# Reshaping a minibinder against a DUF1566 protein

The starting design is a minibinder of 77 residues, modelled with its three helices against a DUF1566 domain-containing protein from unclassified Oceanobacter.

The target, possibly a single domain of that protein: MAALLSSVAVADSDNECLSLGDLTDNDDGTVTDADAGLMWSMCPLNMTWTDGDCVGEDEDEQGYLSWSLALNYASELVLGDYSDWRLPNINELRTLVERNCSSFAINDAVIWIDTDNYVVKYWSSTTYVSSPDTARVVDFQSGGEEAVSKGEYDYTAVARAVRDID

The starting binder: QLKKYEELARKIEIRNLRQQIEQLEEYFETGDKRLVERAGLSYAKNENGEISEDQSREEIREEYELIKEFLKELEAQ

Co-folded model of the target and the binder:
């Protein structure tokens, strides 16, 4: 498993990417995308950044949320001495899609994603207004998008928070 | 407790829809394409993958009208 650590070369996760983004790991659980003017939580909302890692409280909990919970949990997040976190809109979330990777459509060397369990569908805050009981989701395995039910018991995607850099 | 979260989510959605509308109205006035991206919309592309400005603007206006209709419905709840 020599390639488990991030590098420009192939990892044992089999997700090889060309390095095209300028994502900066701030070493506090936040990741800066200066070109987009955005800051991301390194971990999904169900996990906590601890000493460079994303740690969940329950190994069997994969972090699936309803859309309502995703919106609320992102807005309640306090991380990196910031409290202005939110659920990203579809275009912001789309900026994390990297199509030059071999196995997953994201550079998972900087933004943590659960590739082992294929927990790859992420909520955006964008309602699909042609069918407004659904919201837009990015699937980070394919890089594609889909509209997913906002039902209060539809725990079908996970979430990551974003904030504007000011 | 679930009712509280549903009420807050509705407030967040209303705020987000209002922001989308404001951004798109400014786009129609200024032509600033970054406002379309901030509002969560995409540009139309032709068969060659090229952006068609006229088709994109028409499709963006159609979605803008749908956003306004949905916001009106949501606020009436």
């Amino acid at each position: 498993m020599a390639a488990l650590l991030s590098s420009v070369a192939v990892a044992d996760s089999d997700n090889e990417c060309l390095s095209l983004g300028d994502l900066t790991d701030n070493d506090d659980g936040t990741v800066t995308d200066a070109d987009a003017g955005l800051m991301w939580s390194m971990c999904p909302l169900n996990m906590t950044w601890t000493d460079g890692d994303c740690v969940g409280e329950d190994e069997d909990e994969q972090g699936y949320l309803s859309w309502s919970l995703a919106l609320n949990y992102a807005s309640e997040l306090v991380l990196g001495d910031y409290s202005d976190w939110r659920l990203p809109n579809i275009n912001e979330l789309r900026t994390l899609v990297e199509r030059n990777c071999s196995s997953f459509a994201i550079n998972d060397a900087v933004i943590w994603i659960d590739t082992d369990n294929y927990v790859v569908k992420y909520w955006s805050s964008t309602t699909y207004v042609s069918s407004p009981d659904t919201a837009r989701v990015v699937d980070f395995q394919s890089g594609g998008e889909e509209a997913v039910s906002k039902g209060e018991y539809d725990y079908t995607a996970v979430a990551r928070a974003v904030r504007d850099i000011d | 407790q679930l009712k509280k979260y549903e009420e807050l989510a509705r407030k967040i959605e209303i705020r987000n829809l209002r922001q989308q509308i404001e951004q798109l109205e400014e786009y129609f006035e200024t032509g600033d394409k970054r406002l379309v991206e901030r509002a969560g919309l995409s540009y139309a592309k032709n068969e060659n993958g090229e952006i068609s400005e006229d088709q994109s603007r028409e499709e963006i206006r159609e979605e803008y009208e749908l956003i306004k209709e949905f916001l009106k419905e949501l606020e009436a709840q």

On the binder's first helix, Tyr5, Glu6, Ala9, Ile12 and Glu13 lie along the target's helical stretch from Trp67 to Tyr73, with Glu13 also reaching target Thr127 and Lys150. The second helix and the following loop hydrogen-bond to target Asn89, Asn91 and Arg94. On the third helix, Glu63, Leu66 and Ile67 gather around target Val129, while Phe70 rests on target Thr127 and Pro132.

Every structure and effect described here is computed rather than measured, and reflects how a predictive model rates the interface. Each variant is compared with the baseline, the best design up to that point.

## 1. I12A

What happens when I12A shortens a side chain on the binder's first helix? The substitution is predicted to be severely damaging. Ile12 lies against target Leu71, whereas the alanine variant cannot be placed reliably on the target. Alanine probably falls short of the leucine, removing a hydrophobic anchor, and Ile12 stays.

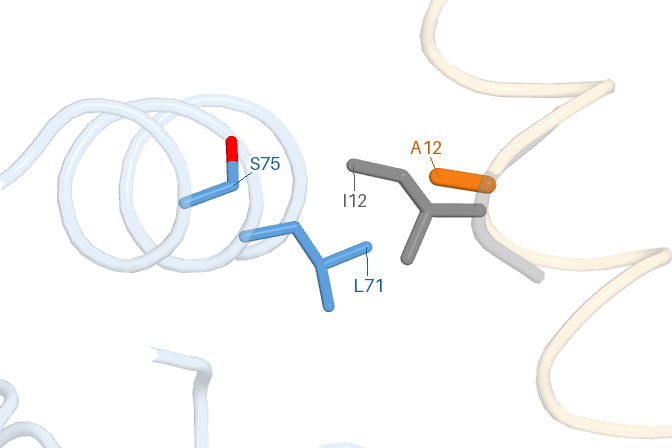
I12A is laid onto the earlier design's pose near target Leu71 and Ser75, with the old side chain gray, the new one orange and target residues blue. Each close-up shows one of several predicted models, with close polar atoms joined by dashes; only those that persist from model to model count as bonds in the text.

## 2. E6Q

Does it matter if E6Q removes a charge from the first helix? The modelled interaction hardly changes. Binder Glu6 hydrogen-bonds to target Ser68 but sits against the similarly charged target Glu152. Gln6 bonds to Glu152 instead, and binder Ser42 loses its bond to target Arg94. Relief from repulsion may offset the lost bonds. The baseline keeps Glu6.

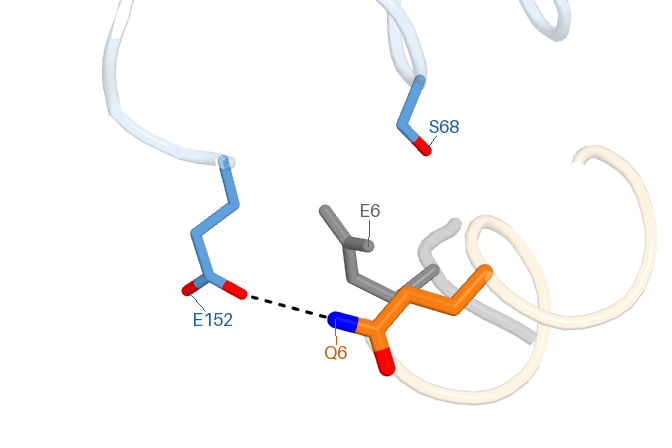
E6Q is shown with target Ser68 and Glu152.

## 3. E13H

How does histidine fare further along that helix, in E13H? The predicted effect is negative. Binder Glu13 rests on target Trp67, hydrogen-bonds to Thr127 and forms a salt bridge with Lys150. His13 preserves the contacts with Trp67 and Thr127 but gives up the salt bridge, suggesting that a mostly neutral ring is a poor partner for the lysine. Glu13 remains.

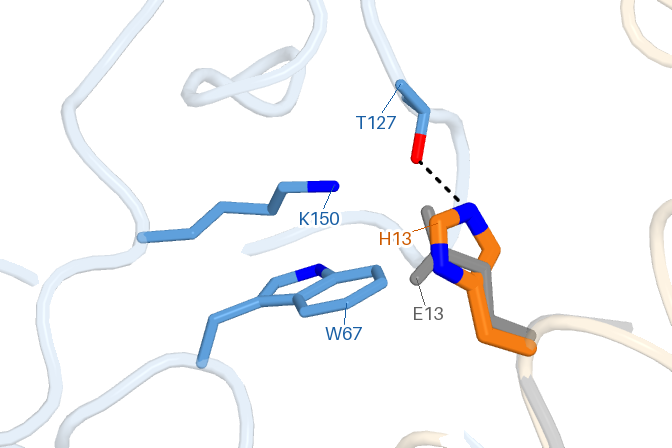
E13H appears beside target Trp67, Thr127 and Lys150.

## 4. E37A

What does trimming a side chain on the second helix with E37A do? It is predicted to be tolerated, without a gain, and is not adopted. Binder Glu37 bonds to target Asn91 through the backbone, and this bond survives with alanine. Elsewhere, binder Glu63 gains a salt bridge to target Arg136, while binder Ser42 loses its bond to target Arg94.

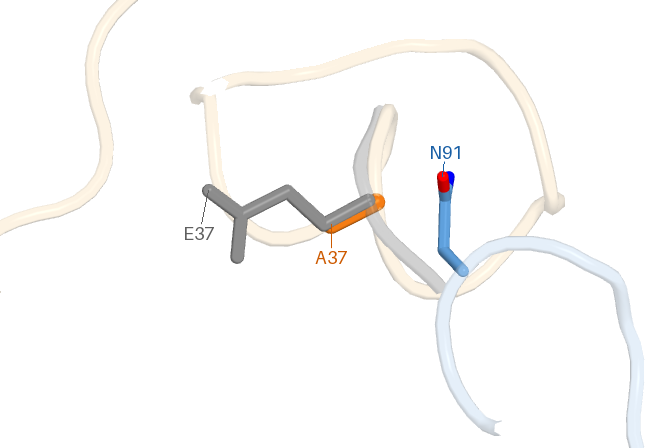
E37A is drawn next to target Asn91.

## 5. Y5K, L66I and F70M

What if Y5K on the first helix joins L66I and F70M on the third? The modelled interaction gets weaker, and the baseline stands. Binder Tyr5 spreads over target Leu69, Asn72 and Tyr73, while Lys5 retains only a backbone hydrogen bond to Asn72. Ile66 still meets target Val129, but Met70 loses target Pro132, and binder Glu13 loses its bond to target Thr127. Reduced aromatic packing is a plausible cause, though no single substitution can be blamed.

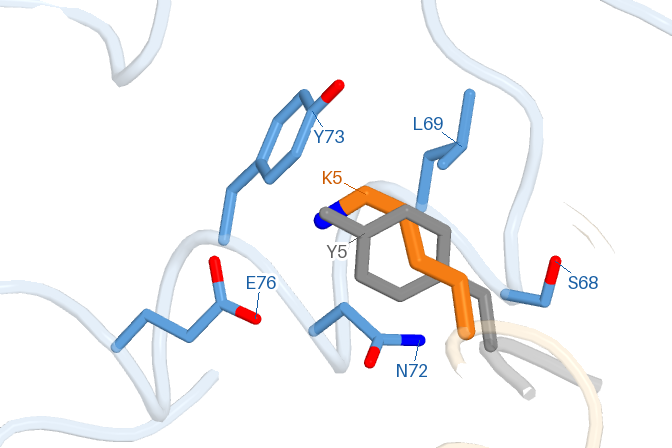
Y5K is shown with target Ser68, Leu69, Asn72, Tyr73 and Glu76.

## 6. F70Y

What follows when F70Y adds a hydroxyl to a ring on the third helix? This is expected to help, and the variant becomes the baseline. Like phenylalanine, binder Tyr70 lies on target Thr127 and Pro132, but it also hydrogen-bonds to target Lys150. The benefit seems to come from adding a polar partner for the lysine while preserving the ring's fit.

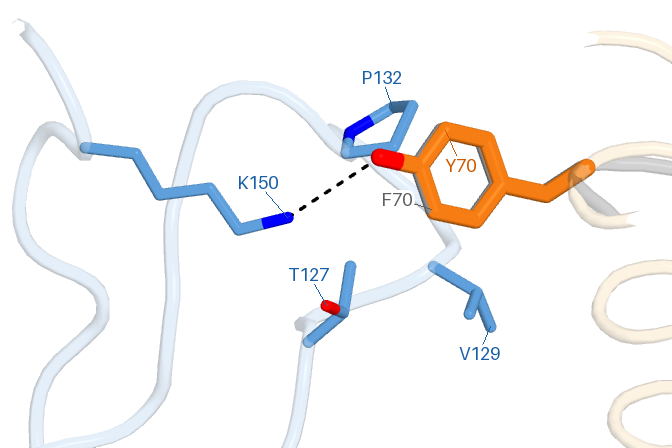
F70Y appears among target Thr127, Val129, Pro132 and Lys150.

## 7. R38W

How does the second helix take a bulky aromatic, in R38W? The substitution is predicted to be damaging and is dropped. Binder Arg38 has a backbone hydrogen bond to target Asn89, whereas Trp38 only grazes target Asn91, and the binder shifts. Its Ala9 and Asn16 gain contacts with target Trp67 and Ser125, respectively, but its Tyr5 loses backbone bonds to target Ser68 and Asn72 and packing against Leu69. The new arrangement apparently costs more than it returns.

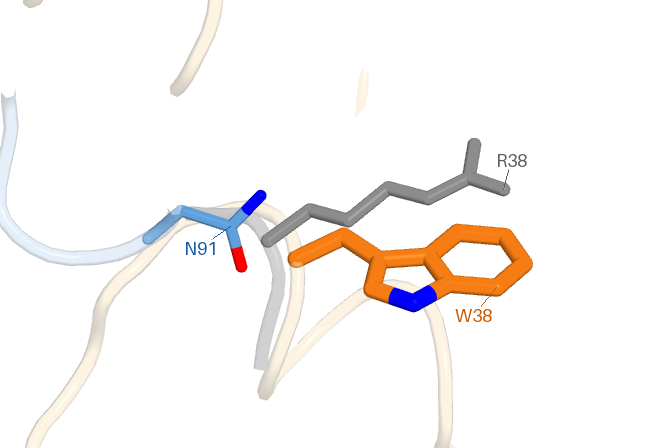
R38W is shown near target Asn91, with the old binder laid onto the new pose.

## 8. E13R

What comes of reversing a charge on the first helix with E13R? The predicted effect is strongly negative. No dependable binding arrangement emerges, so the contacts of Arg13 are unknown. Since binder Glu13 pairs with target Lys150, a reasonable inference is that arginine replaces attraction with repulsion and adds awkward bulk. The glutamate stays.

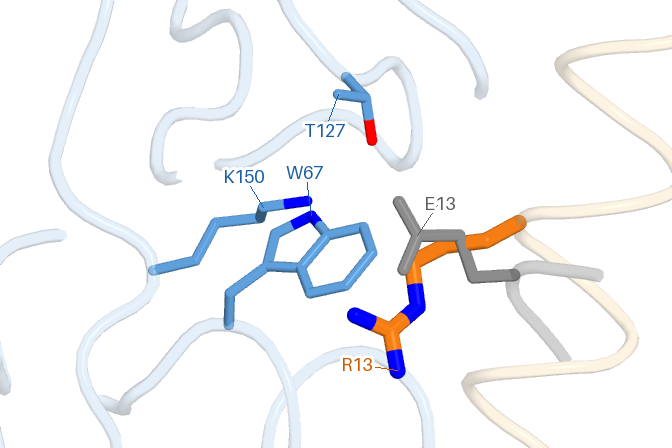
E13R is drawn with target Trp67, Thr127 and Lys150.

## 9. Y70I

And if Y70I puts a branched aliphatic side chain on the third helix? That is expected to hurt. Binder Ile70 touches target Val129 and Pro132, but lacks the tyrosine's packing on target Thr127 and its hydrogen bond to Lys150. Hydrophobicity alone appears insufficient here, and Tyr70 is retained.

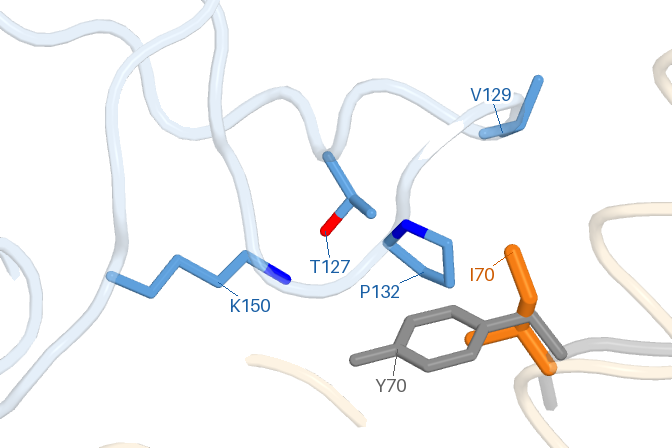
Y70I is shown among target Thr127, Val129, Pro132 and Lys150.

## 10. E13D

What happens when E13D keeps the charge but shortens the side chain? The modelled interaction gets much weaker, so Glu13 remains. Binder Asp13 makes the same kinds of contact with target Trp67, Thr127 and Lys150, although binder Tyr5 loses a backbone bond to target Ser68. These contacts do not readily explain so large an effect. Perhaps the shorter acid reaches its partners only by pulling the first helix into a poorer position.

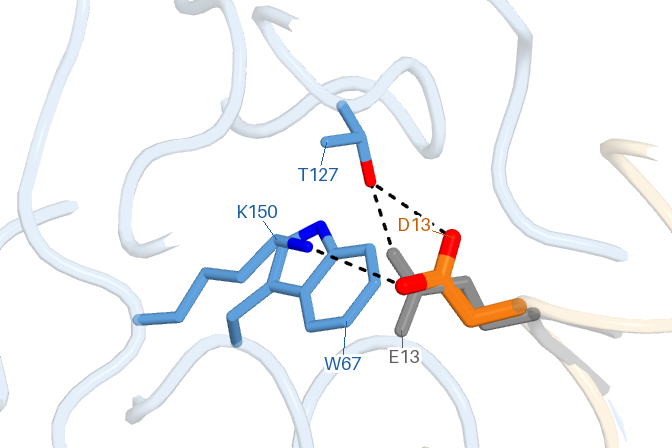
E13D appears with target Trp67, Thr127 and Lys150.

## 11. K45Y

Does K45Y, in the loop after the second helix, make a difference? The predicted effect is essentially neutral. Neither lysine nor tyrosine at this binder position makes lasting contact with the target, which probably explains the indifference. The baseline keeps Lys45.

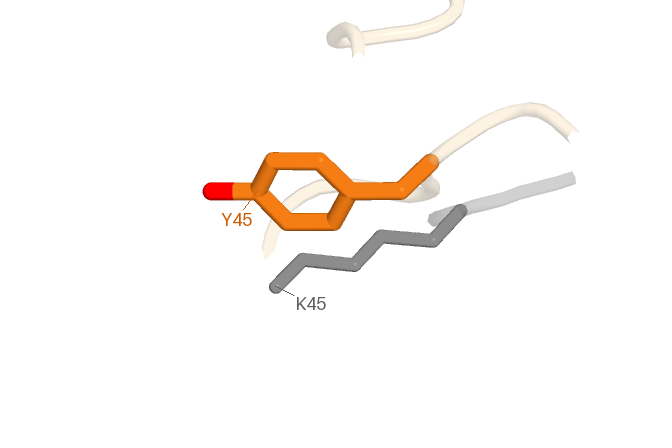
K45Y is shown with no target residue close enough to be drawn.

## 12. L66P

How does the third helix respond to L66P? Proline is predicted to be damaging and is not kept. Binder Leu66 sits against target Val129, which Pro66 scarcely reaches, and binder Tyr5 loses its backbone bond to target Ser68. Proline also lacks the amide hydrogen used in helical hydrogen bonding, so local distortion may compound the lost packing.

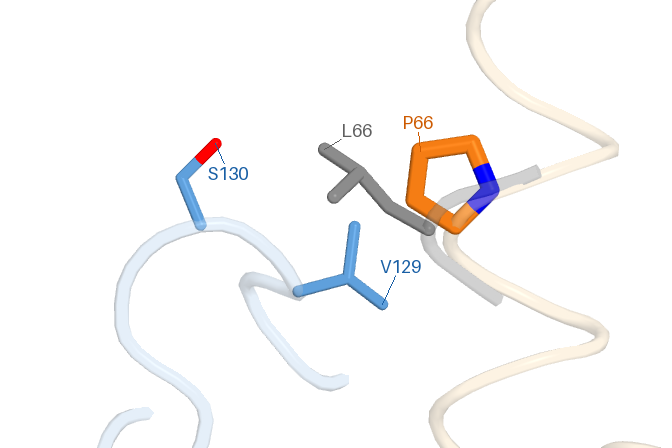
L66P is drawn beside target Val129 and Ser130.

## 13. L41I

What about moving a side-chain branch in the binder's loop with L41I? The modelled interaction stays about as strong, and Leu41 is retained. Either residue supports the backbone hydrogen bond to target Asn91. Binder Ser42 gains contact with target Arg136, while binder Lys45 approaches the similarly charged target Arg94. These changes may cancel or simply matter little.

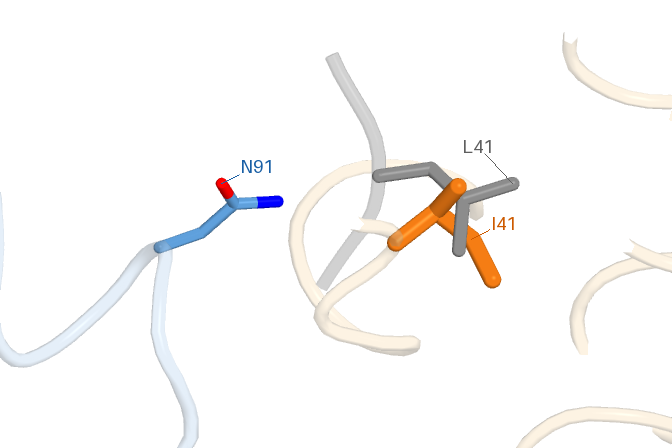
L41I appears next to target Asn91.

## 14. Y70M

How does a flexible side chain compare with a ring, in Y70M? The substitution is expected to hurt greatly, and Tyr70 stays. Binder Met70 still touches target Thr127 and Pro132, but the hydrogen bond to target Lys150 disappears, as does the backbone bond from binder Tyr5 to target Ser68. As with isoleucine, losing the ring and hydroxyl probably matters, though the contacts do not clearly explain why methionine fares worse.

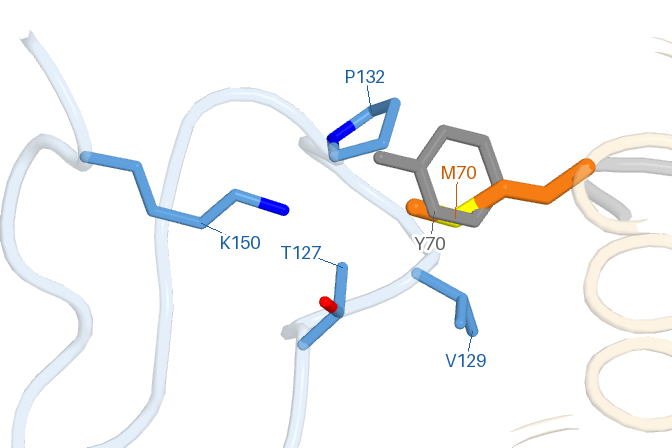
Y70M is shown with target Thr127, Val129, Pro132 and Lys150.

## 15. E37F

What results when E37F exchanges an acid for a ring on the second helix? It is predicted to be advantageous and joins F70Y in the baseline. Binder Phe37 keeps the backbone bond and packing that Glu37 has with target Asn91, and extends to target Thr95. Binder Tyr43 also gains contact with Asn91. Because alanine at position 37 makes little difference on the earlier baseline, added packing is a likelier explanation than removal of the charge.

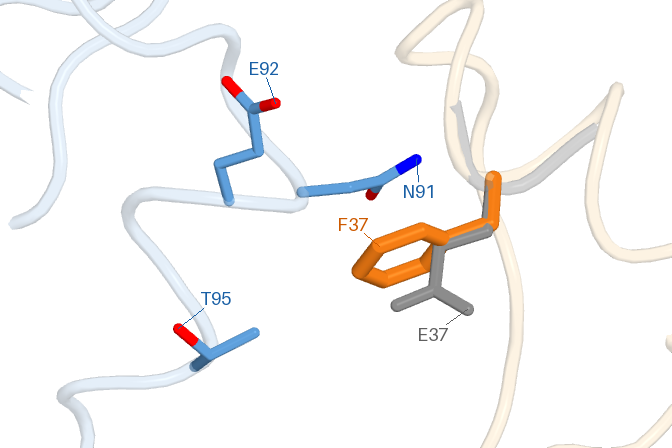
E37F is drawn with target Asn91, Glu92 and Thr95.

## 16. E6Q, N16S and L41E

What do E6Q and N16S on the first helix do alongside L41E in the loop? Their predicted effect is strongly negative, and none is carried forward. Binder Gln6 still touches target Glu152, without the charge repulsion. Ser16 loses the asparagine's faint contact with target Leu71, Glu41 retains the backbone bond to target Asn91, and binder Tyr43 loses its packing there. These modest changes leave the size of the effect unexplained. E6Q alone is tolerated in the starting design, which casts suspicion on the other substitutions without isolating either.

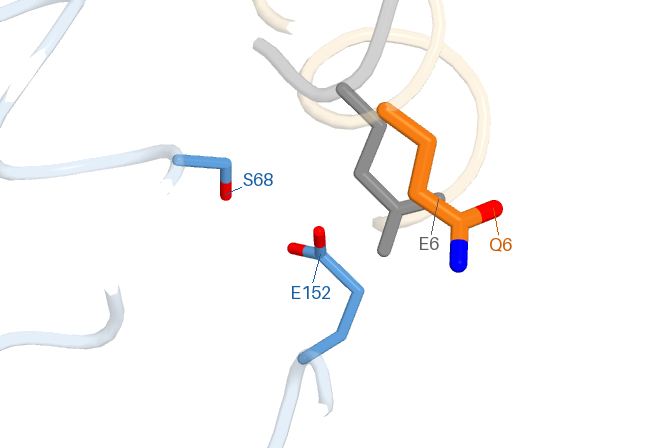
E6Q appears beside target Ser68 and Glu152.

## 17. L8E, Y43L and A44Y

What if L8E on the first helix accompanies Y43L and A44Y in the loop? The modelled interaction gets stronger, and all three enter the baseline. Binder Glu8, like leucine, only brushes target Asn72. Leu43 gives up the tyrosine's packing on target Asn91 and Arg94, and binder position 44 has no persistent target contact before or after. The contacts do not account for the gain, and no individual substitution can take the credit.

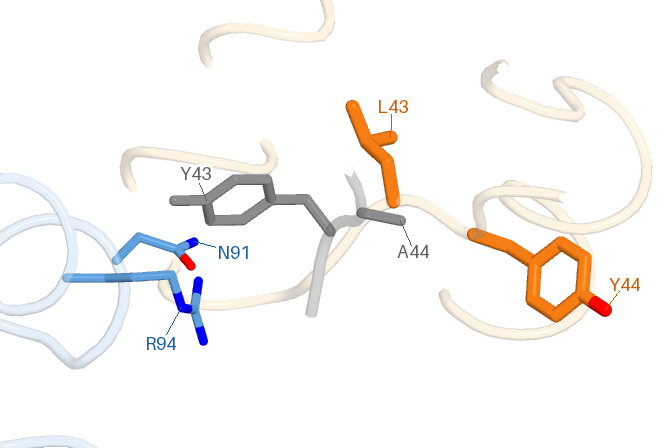
Y43L and A44Y are shown with target Asn91 and Arg94.

## 18. A39V

How does a little more bulk on the second helix play out, in A39V? It is expected to hurt, so Ala39 stays. Both residues make only glancing contact with target Asn89. Binder Gly40 gains a backbone bond to target Thr126, but binder Phe37 loses its backbone bond to target Asn91. Valine, which suits helices less well than alanine, may disturb the local backbone.

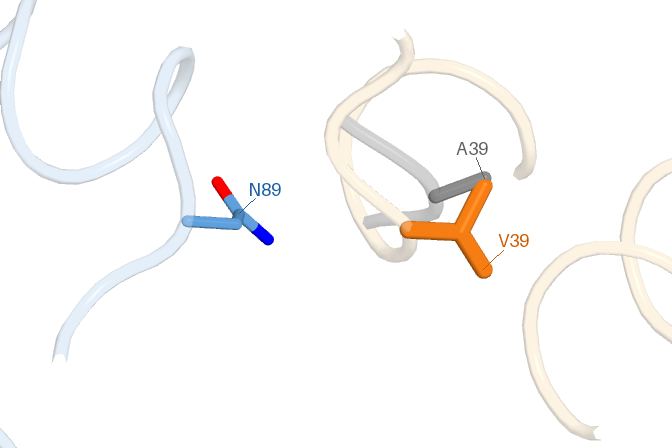
A39V is drawn near target Asn89.

## The resulting design and the target's preferences

The best design overall is variant 17, carrying L8E, E37F, Y43L, A44Y and F70Y. Its modelled interaction is much stronger than that of the starting design, and its interface is predicted with confidence.

Its sequence: QLKKYEEEARKIEIRNLRQQIEQLEEYFETGDKRLVFRAGLSLYKNENGEISEDQSREEIREEYELIKEYLKELEAQ

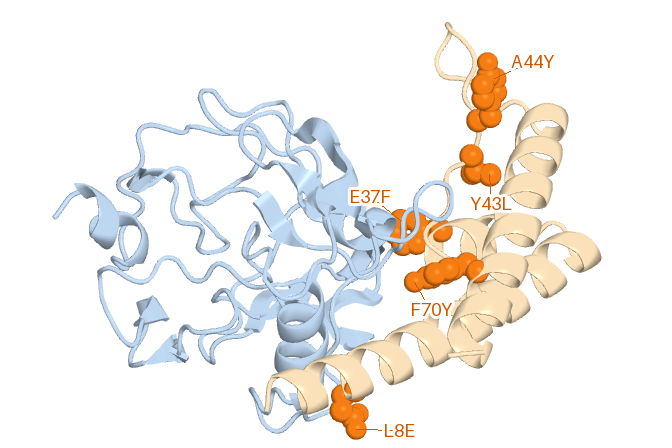
The whole final complex is shown with the target pale blue, the binder pale orange and the side chains that differ from the start as orange spheres.

On the binder's first helix, the predictions favor a substantial hydrophobic side chain, Ile12, against target Leu71, and glutamate at position 13 facing target Trp67, Thr127 and Lys150. Both charge and length seem to matter there, since histidine, arginine and aspartate all fare worse. Binder Tyr5 supplies broad packing, although its contribution is never tested alone.

On the other helices, the predictions favor well-placed aromatic rings. Binder Tyr70 combines packing on target Thr127 and Pro132 with a hydrogen bond to Lys150, while binder Phe37 covers target Asn91, Glu92 and Thr95. The interface also retains backbone hydrogen bonds from binder positions 37, 38 and 41 to the target's Asn89 and Asn91 patch, and the packing of binder Glu63, Leu66 and Ile67 around target Val129.

Binder positions 6, 41 and 45 tolerate the single substitutions tried, though E6Q, N16S and L41E together are strongly disfavored. The predictions also argue against isoleucine or methionine at position 70, tryptophan at 38, valine at 39 and proline at 66. The clearest predicted gains come from side chains that keep their position's existing contacts and reach a further partner on the target.